User: Which surface does this minibinder cover on its target, an N-acetyltransferase from Isoptericola?

Target: MSSPADVDIHHDPEHGRYEARLPAPAGSPDGGAHAIGVLRYHREGDVVVIPSTVVIPEHRGHGVADALVHRALDDIAAAGATVRPDCWFVETWLRRHPDYQYLRWSE

Starting binder: QKYFYFKSKVVRRMVREFQRIVDNYKEANDDEVEDKFYEIYKKYRKNVPDSVFALVMADFSEKMYEKYGRSPFYFDFNPPRRRR

Backbone model:
Amino acid sequence: MSSPADVDIHHDPEHGRYEARLPAPAGSPDGGAHAIGVLRYHREGDVVVIPSTVVIPEHRGHGVADALVHRALDDIAAAGATVRPDCWFVETWLRRHPDYQYLRWSE
Amino acid sequence: QKYFYFKSKVVRRMVREFQRIVDNYKEANDDEVEDKFYEIYKKYRKNVPDSVFALVMADFSEKMYEKYGRSPFYFDFNPPRRRR
């Protein structure tokens, strides 16, 4: 089946981040799942600030960053919060997804 | 502190190399920064786990945003362009 589409988005609320994880290859020194992409956030009241979204270069072009942002914004919407995109990628993502524009924090 | 999670001379050397690129960024364009980052990634990837590298990348992406108002590398938000 589609292996690149099988990333697992894991939410780590204790550290304010979402991780895109893949299973480690057999014989890997880590022996377990690997984070190949990360979206970090923090809260300023009811506003979720997203300062970074990164993907390991070998895994770019497979929609990993898109999946991280999509999941984070869905969770923000479900929580009744707003988002401030302090990150070029998230800002650009919002411009390309008009249905999510209402989540933008405005003063 | 957080990026010292693995406590390794190799990780600290990688971080120092990347910090020099970030410190000199104001004269470089985004493509040049991405190329230099990719070179550092290739140099260290055999000795630094992907999960540690991803967290270091996120840390420097945030540092660049704070310092320069932009963070253009490490992510791919564009789908491949179609050729028709």
């Amino acid at each position: 089946m589609s292996s690149p589409a099988d990333v697992d988005i894991h939410h780590d609320p204790e550290h304010g981040r979402y991780e895109a994880r893949l299973p480690a290859p057999a014989g890997s020194p880590d022996g377990g799942a690997h984070a190949i992409g990360v979206l970090r956030y923090h809260r300023e009241g009811d506003v979720v600030v997203i300062p970074s979204t990164v993907v390991i270069p070998e895994h770019r072009g497979h929609g990993v960053a898109d999946a991280l942002v999509h999941r984070a914004l869905d969770d923000i919407a479900a929580a009744g919060a707003t988002v401030r995109p302090d990150c070029w990628f998230v800002e650009t993502w919002l411009r390309r997804h008009p249905d999510y524009q209402y989540l933008r924090w405005s003063e | 502190q957080k990026y010292f999670y693995f406590k390794s001379k190799v990780v600290r050397r990688m971080v120092r190399e990347f910090q020099r690129i970030v410190d000199n960024y104001k004269e470089a364009n985004d493509d040049e920064v991405e190329d230099k980052f990719y070179e550092i990634y290739k140099k260290y990837r055999k000795n630094v786990p992907d999960s540690v590298f991803a967290l270091v990348m996120a840390d420097f992406s945030e540092k660049m945003y704070e310092k320069y108002g932009r963070s253009p590398f490490y992510f791919d938000f564009n789908p491949p362009r179609r050729r028709r």

Advisor: It covers several strands, neighbouring loops and a short helix. The binder's third helix lies across target Val54 and Ile56, with its Asp59 and Glu62 pairing with target Arg40. Its second helix meets target Pro57 and Glu58. All structures and binding outcomes here are computed, not measured.

User: Does the R45Q, F53Y, A54Q mutant show enhanced affinity over the start?

Advisor: No, predicted affinity is greatly diminished. Originally, binder Arg45 pairs with target Glu58, Phe53 rests on target Ile56, and Ala54 grazes the strands. The mutant cannot be placed reliably, so contacts cannot single out a cause.

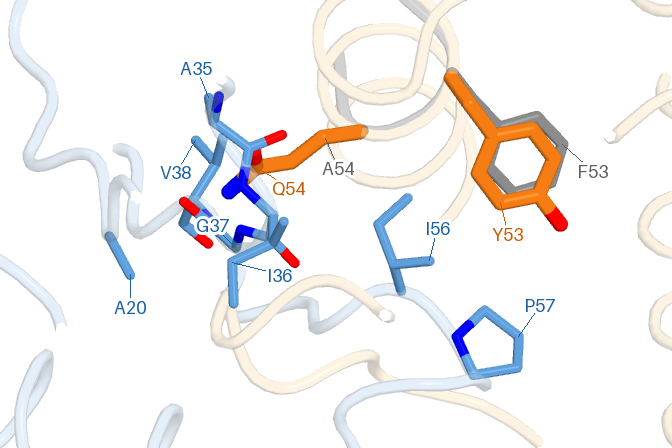
A54Q and F53Y overlaid on the earlier pose near target Val38 and Ile56, with old side chains gray, new ones orange and target residues blue. Each close-up shows one of several predicted models, with close polar atoms joined by dashes; the description keeps to bonds found in a majority of the models.

User: Do Y65K and D76T damage the interface?

Advisor: No, binding is predicted to hold. Binder Tyr65's packing on target Asp86 gives way to lysine hydrogen bonds with the Pro51 and Asp86 backbones. Binder position 76 switches its hydrogen bond from target Gly61 to Arg60. The trades may balance, and neither is kept.

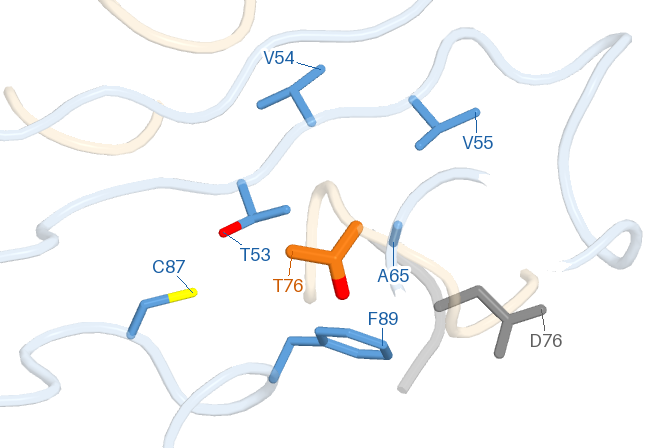
D76T near target Val55 and Phe89, with the old binder laid onto the new pose.

User: Is E34Q with R45H a gain or a loss?

Advisor: Seemingly a wash in the predictions, so the baseline stays. Binder position 34 still only brushes target Arg60. His45 gives up the salt bridge to target Glu58, suggesting that this pair is dispensable.

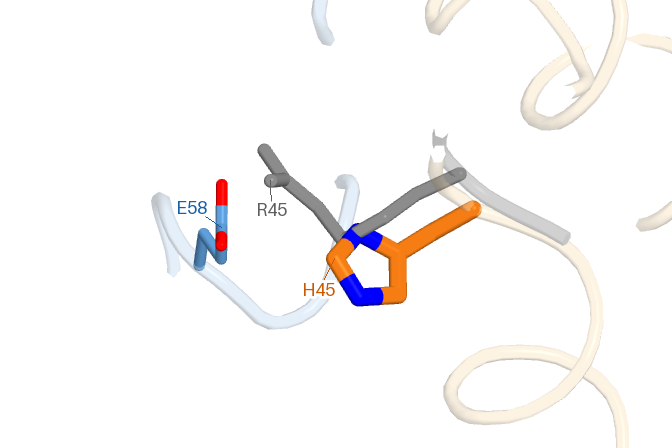
R45H beside target Glu58.

User: How does D76N with F77L fare?

Advisor: It is predicted to fare far worse. In the baseline, binder Asp76 hydrogen-bonds to the target's Gly61 backbone, and Phe77 hardly reaches target Arg96. No dependable pose emerges to explain the drop.

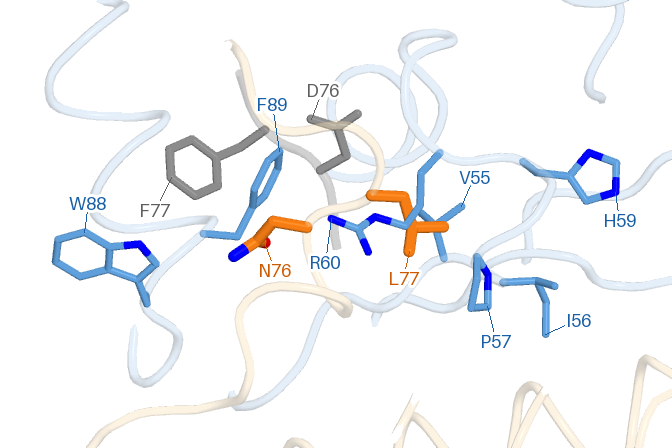
D76N and F77L overlaid on the earlier pose near target Arg60 and Trp88.

User: Would I regret ordering A54L with F77Q?

Advisor: No, predicted binding improves, and this becomes the baseline. Where alanine made glancing contact, binder Leu54 nestles against target Ala35, Ile36, Gly37, Val54, Val55 and Ile56. Filling that hydrophobic patch plausibly helps, but binder Gln77 also gains contact with target Phe89, so the credit cannot be divided.

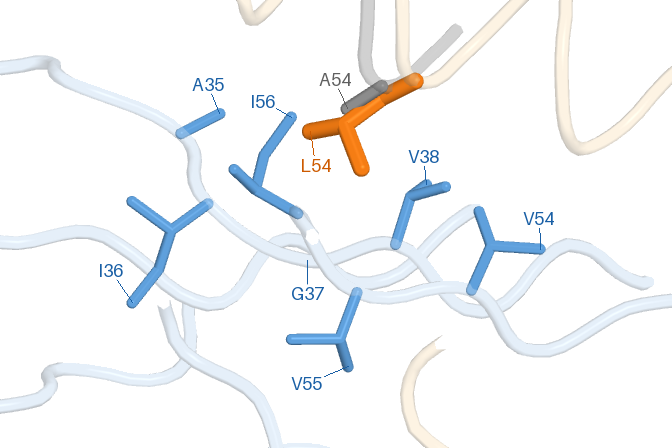
A54L among target Ala35 to Val38 and Val54 to Ile56.

User: Do D59L, F73I and D76I enhance affinity over that baseline?

Advisor: No, modelled affinity is diminished. Binder Leu59 cannot keep the salt bridge to target Arg40. Ile76 trades a hydrogen bond to the target's Ala65 backbone for packing on Val55 and Arg60, while binder position 73 stays unengaged. The lost polar interactions may be the cost.

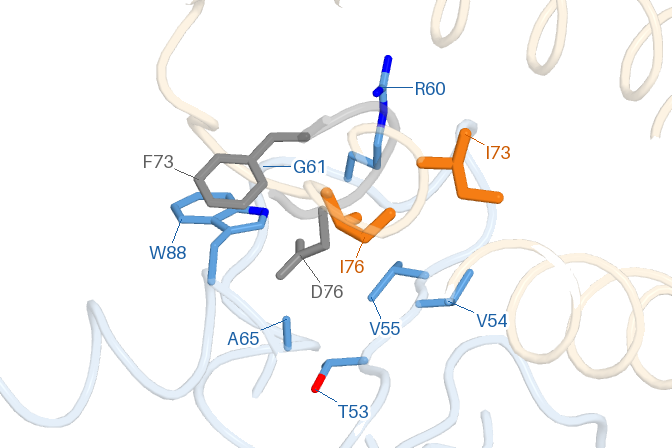
D76I and F73I near target Val55, Arg60 and Ala65.

User: Do R45K, A58R and E62F harm the interface?

Advisor: Yes, predicted binding suffers badly, with no reliable pose. Binder Arg45 had paired with target Glu58, while Ala58 and Glu62 met target Arg40. Adding a positive charge beside that arginine while removing an acidic partner could be unfavorable.

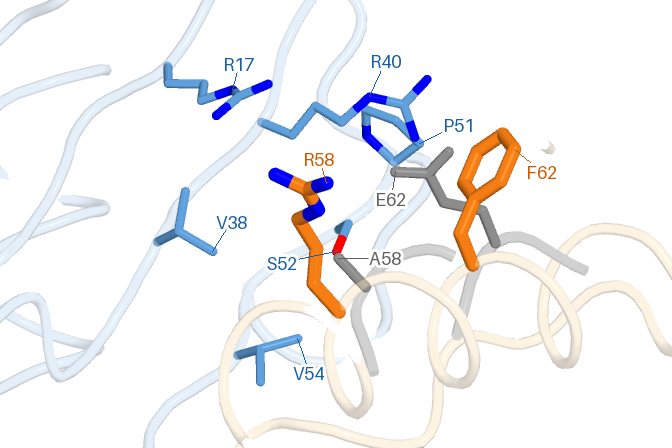
A58R and E62F near target Arg40, Pro51 and Ser52.

User: Is the E62M, Y65M, Y74G mutant a gain or a loss?

Advisor: A large predicted loss. Binder Met62 still touches target Pro51 but loses the Arg40 salt bridge and Ser52 hydrogen bond. Binder Met65 only skims target Asp86, and Gly74 offers little contact. Both lost polar pairing and thinner packing may matter.

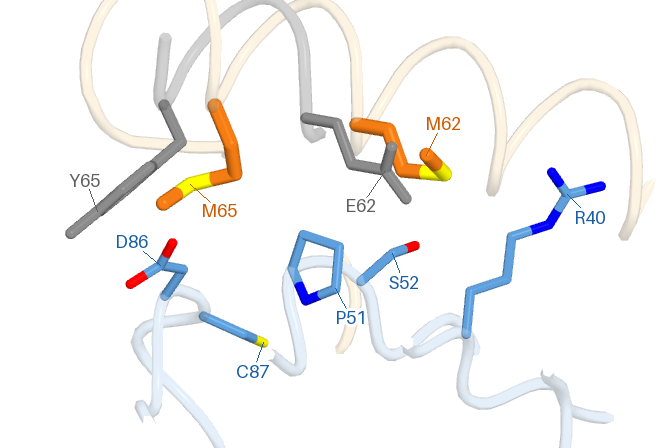
E62M and Y65M near target Arg40, Ser52 and Asp86.

User: How does E62D with F75I compare with the baseline?

Advisor: It fares far worse in the predictions. Binder Asp62 keeps the salt bridge to target Arg40 but loses Pro51 and Ser52, while binder Ile75 gains target Trp88 and Phe89. Glutamate's reach may matter as well as its charge, though it is not tested alone.

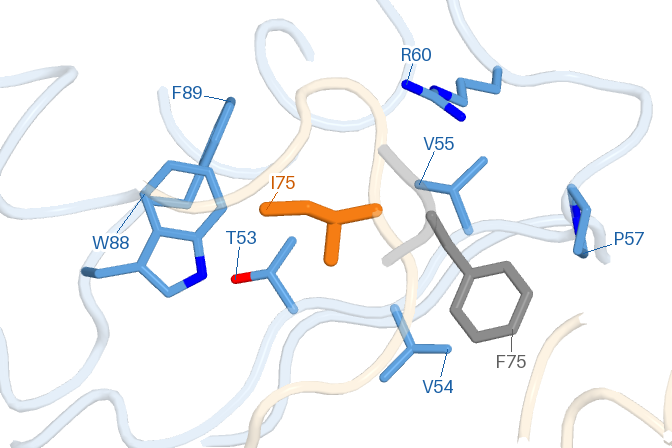
F75I near target Trp88 and Phe89.

User: Would I regret Y38F with F73W?

Advisor: Not really; expected binding is about unchanged, and neither is kept. Binder Phe38 rests on target Pro57 as tyrosine did, so the ring seems sufficient there. Binder Trp73 finds no lasting partner.

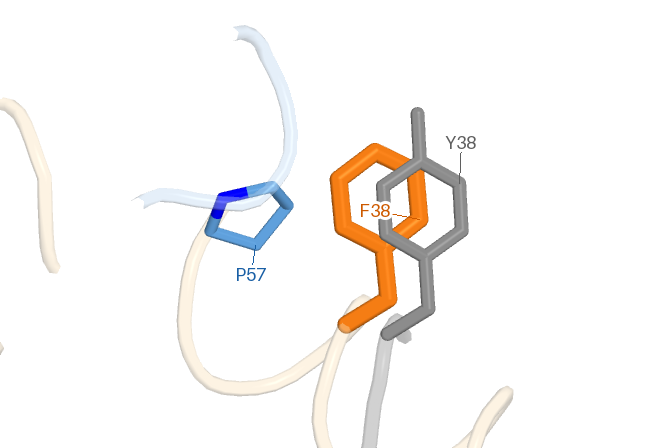
Y38F beside target Pro57.

User: Does D50E with F73Q enhance affinity?

Advisor: No, predicted affinity falls. Binder Glu50 retains target Ile56 and hydrogen-bonds to His34, but sits near target Glu58, where repulsion may outweigh the new bond. Binder Gln73 merely grazes target Trp88.

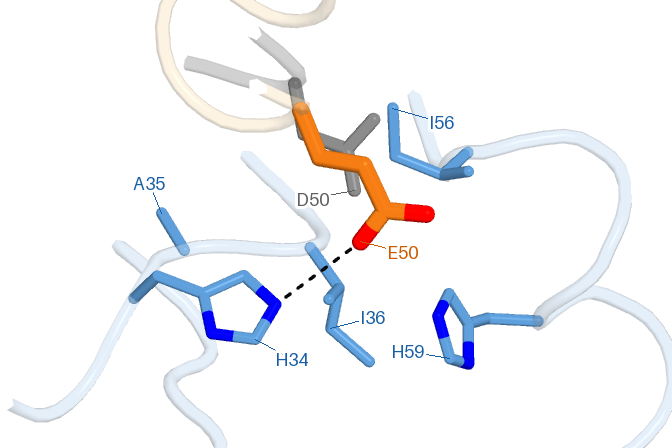
D50E near target His34 and Ile56.

User: Do A58M and Y65F damage the interface?

Advisor: Yes, computed binding suffers greatly. Binder Phe65 preserves packing on target Asp86. Met58 touches target Val38 as well as Arg40, but binder Asp59 loses its salt bridge, perhaps because the added bulk disturbs the arginine.

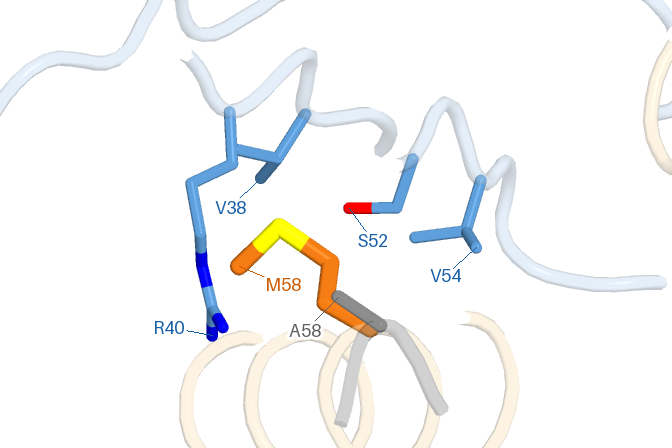
A58M near target Val38 and Arg40.

User: Is A58V with N78I a gain or a loss?

Advisor: A large loss, as modelled. Binder Val58 also reaches target Val38, and again Asp59 parts from target Arg40. Binder position 78 remains marginal. The repeated pattern suggests that binder position 58 needs to stay small.

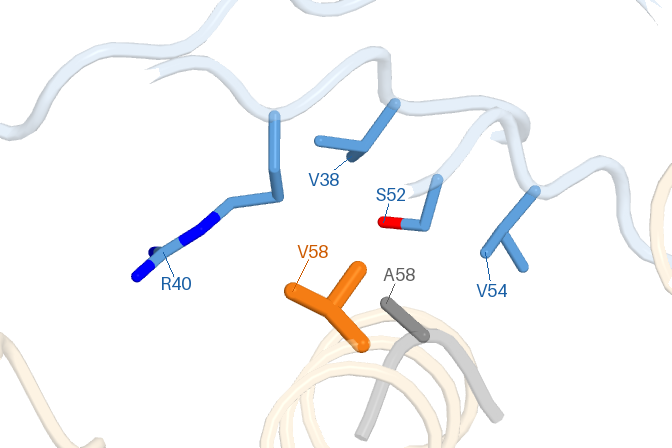
A58V near target Val38 and Arg40.

User: How does F73L with N78D fare?

Advisor: About equally in the predictions, so the baseline stands. Binder position 73 still lacks a stable contact, and Asp78 loses only a faint touch on target Arg60.

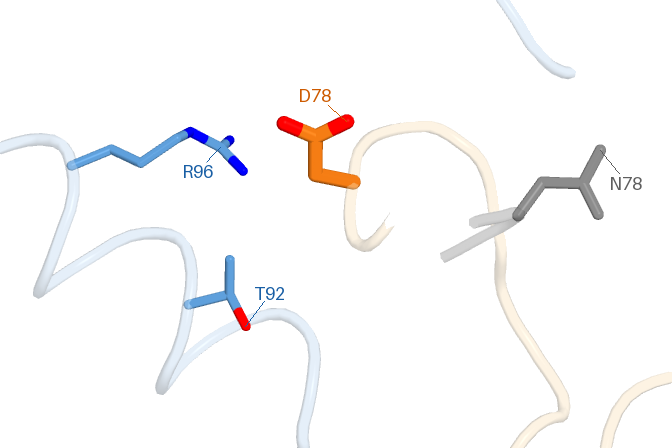
N78D near target Thr92 and Arg96, with the old binder laid onto the new pose.

User: Would I regret ordering S51L, S61Q and F75L?

Advisor: No, predicted binding improves, and all three join the baseline. Binder Leu51 gains contact with target Ala35. Gln61, longer than serine, lies against target Ser52 and Val54 and hydrogen-bonds to the Thr53 backbone. Binder Leu75 stays peripheral, while Tyr38 gains a hydrogen bond to target Arg60. Fuller coverage of the strands may explain the benefit.

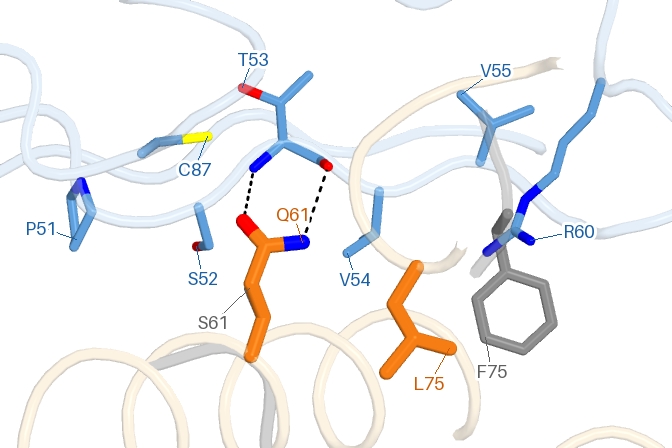
S61Q and F75L near target Ser52, Thr53 and Arg60.

User: Does D50S with L51H show enhanced affinity?

Advisor: Yes, predicted affinity is enhanced, making this the baseline. Binder Ser50 exchanges packing on target His34 and Ile56 for a hydrogen bond to the Ala35 backbone, while His51 loosens contact with that alanine. Elsewhere, binder Tyr65, Phe73 and Tyr74 gain target Cys87, Arg60 and Thr53, respectively. Removing an acid near target Glu58 might help, but neither substitution is isolated.

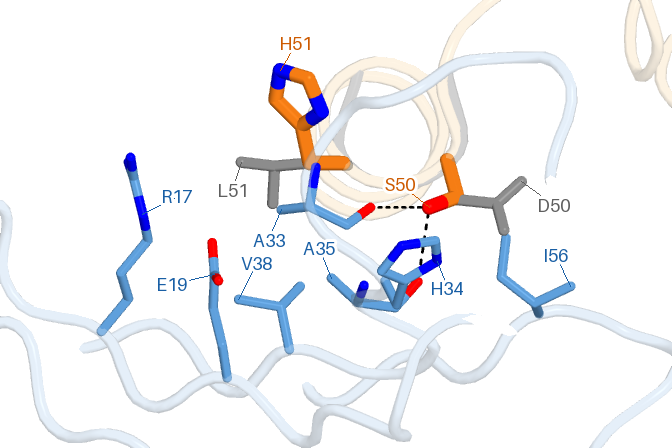
D50S and L51H near target His34, Ala35 and Ile56.

User: Do Y3E and D76T harm the interface?

Advisor: Yes, binding is expected to suffer. Binder position 3 has no stable target contact either way. Thr76 newly engages target Thr53 and Phe89, but binder Phe37 loses target Pro57, and Tyr65 loses target Cys87 and Trp88. Those losses may outweigh the loop's gains.

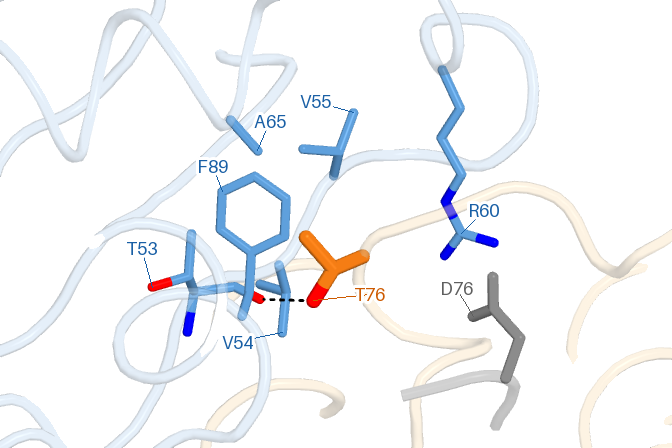
D76T near target Thr53 and Phe89, with the old binder laid onto the new pose.

User: Which design is best overall?

Advisor: The one carrying D50S, S51H, A54L, S61Q, F75L and F77Q, predicted to bind far better than the start, with a confidently modelled interface.

Final binder: QKYFYFKSKVVRRMVREFQRIVDNYKEANDDEVEDKFYEIYKKYRKNVPSHVFLLVMADFQEKMYEKYGRSPFYLDQNPPRRRR

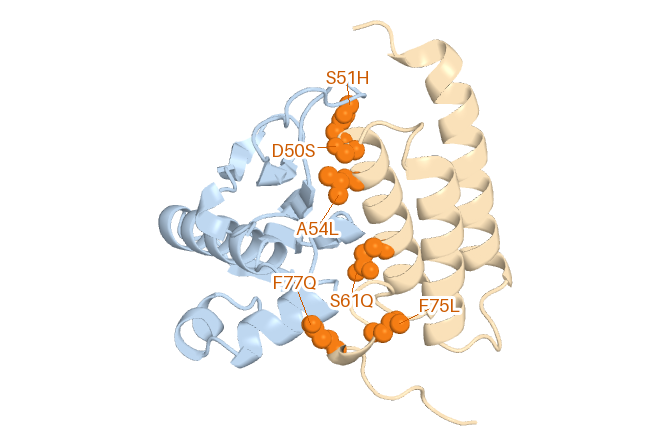
The final complex, with the target pale blue, the binder pale orange and side chains differing from the start as orange spheres.

User: What does this target want from a binder?

Advisor: The predictions favor leucine at binder position 54, filling the hydrophobic patch between target Ala35 and Ile56. Around target Arg40, they favor binder Asp59, a small Ala58, and Glu62, long enough to reach target Ser52 too. Binder Ser50 and Gln61 suit the neighbouring surface. On the flanks, aromatic rings at binder positions 37, 38 and 41 cover target Pro57, while Tyr65 and the loop bearing Gln77 cover the target's Asp86 to Thr92 stretch.

They disfavor bulk at binder position 58, removing either acid at 59 or 62, shortening Glu62, and glutamate at 50. Since every mutant combines substitutions, each of these preferences is an inference.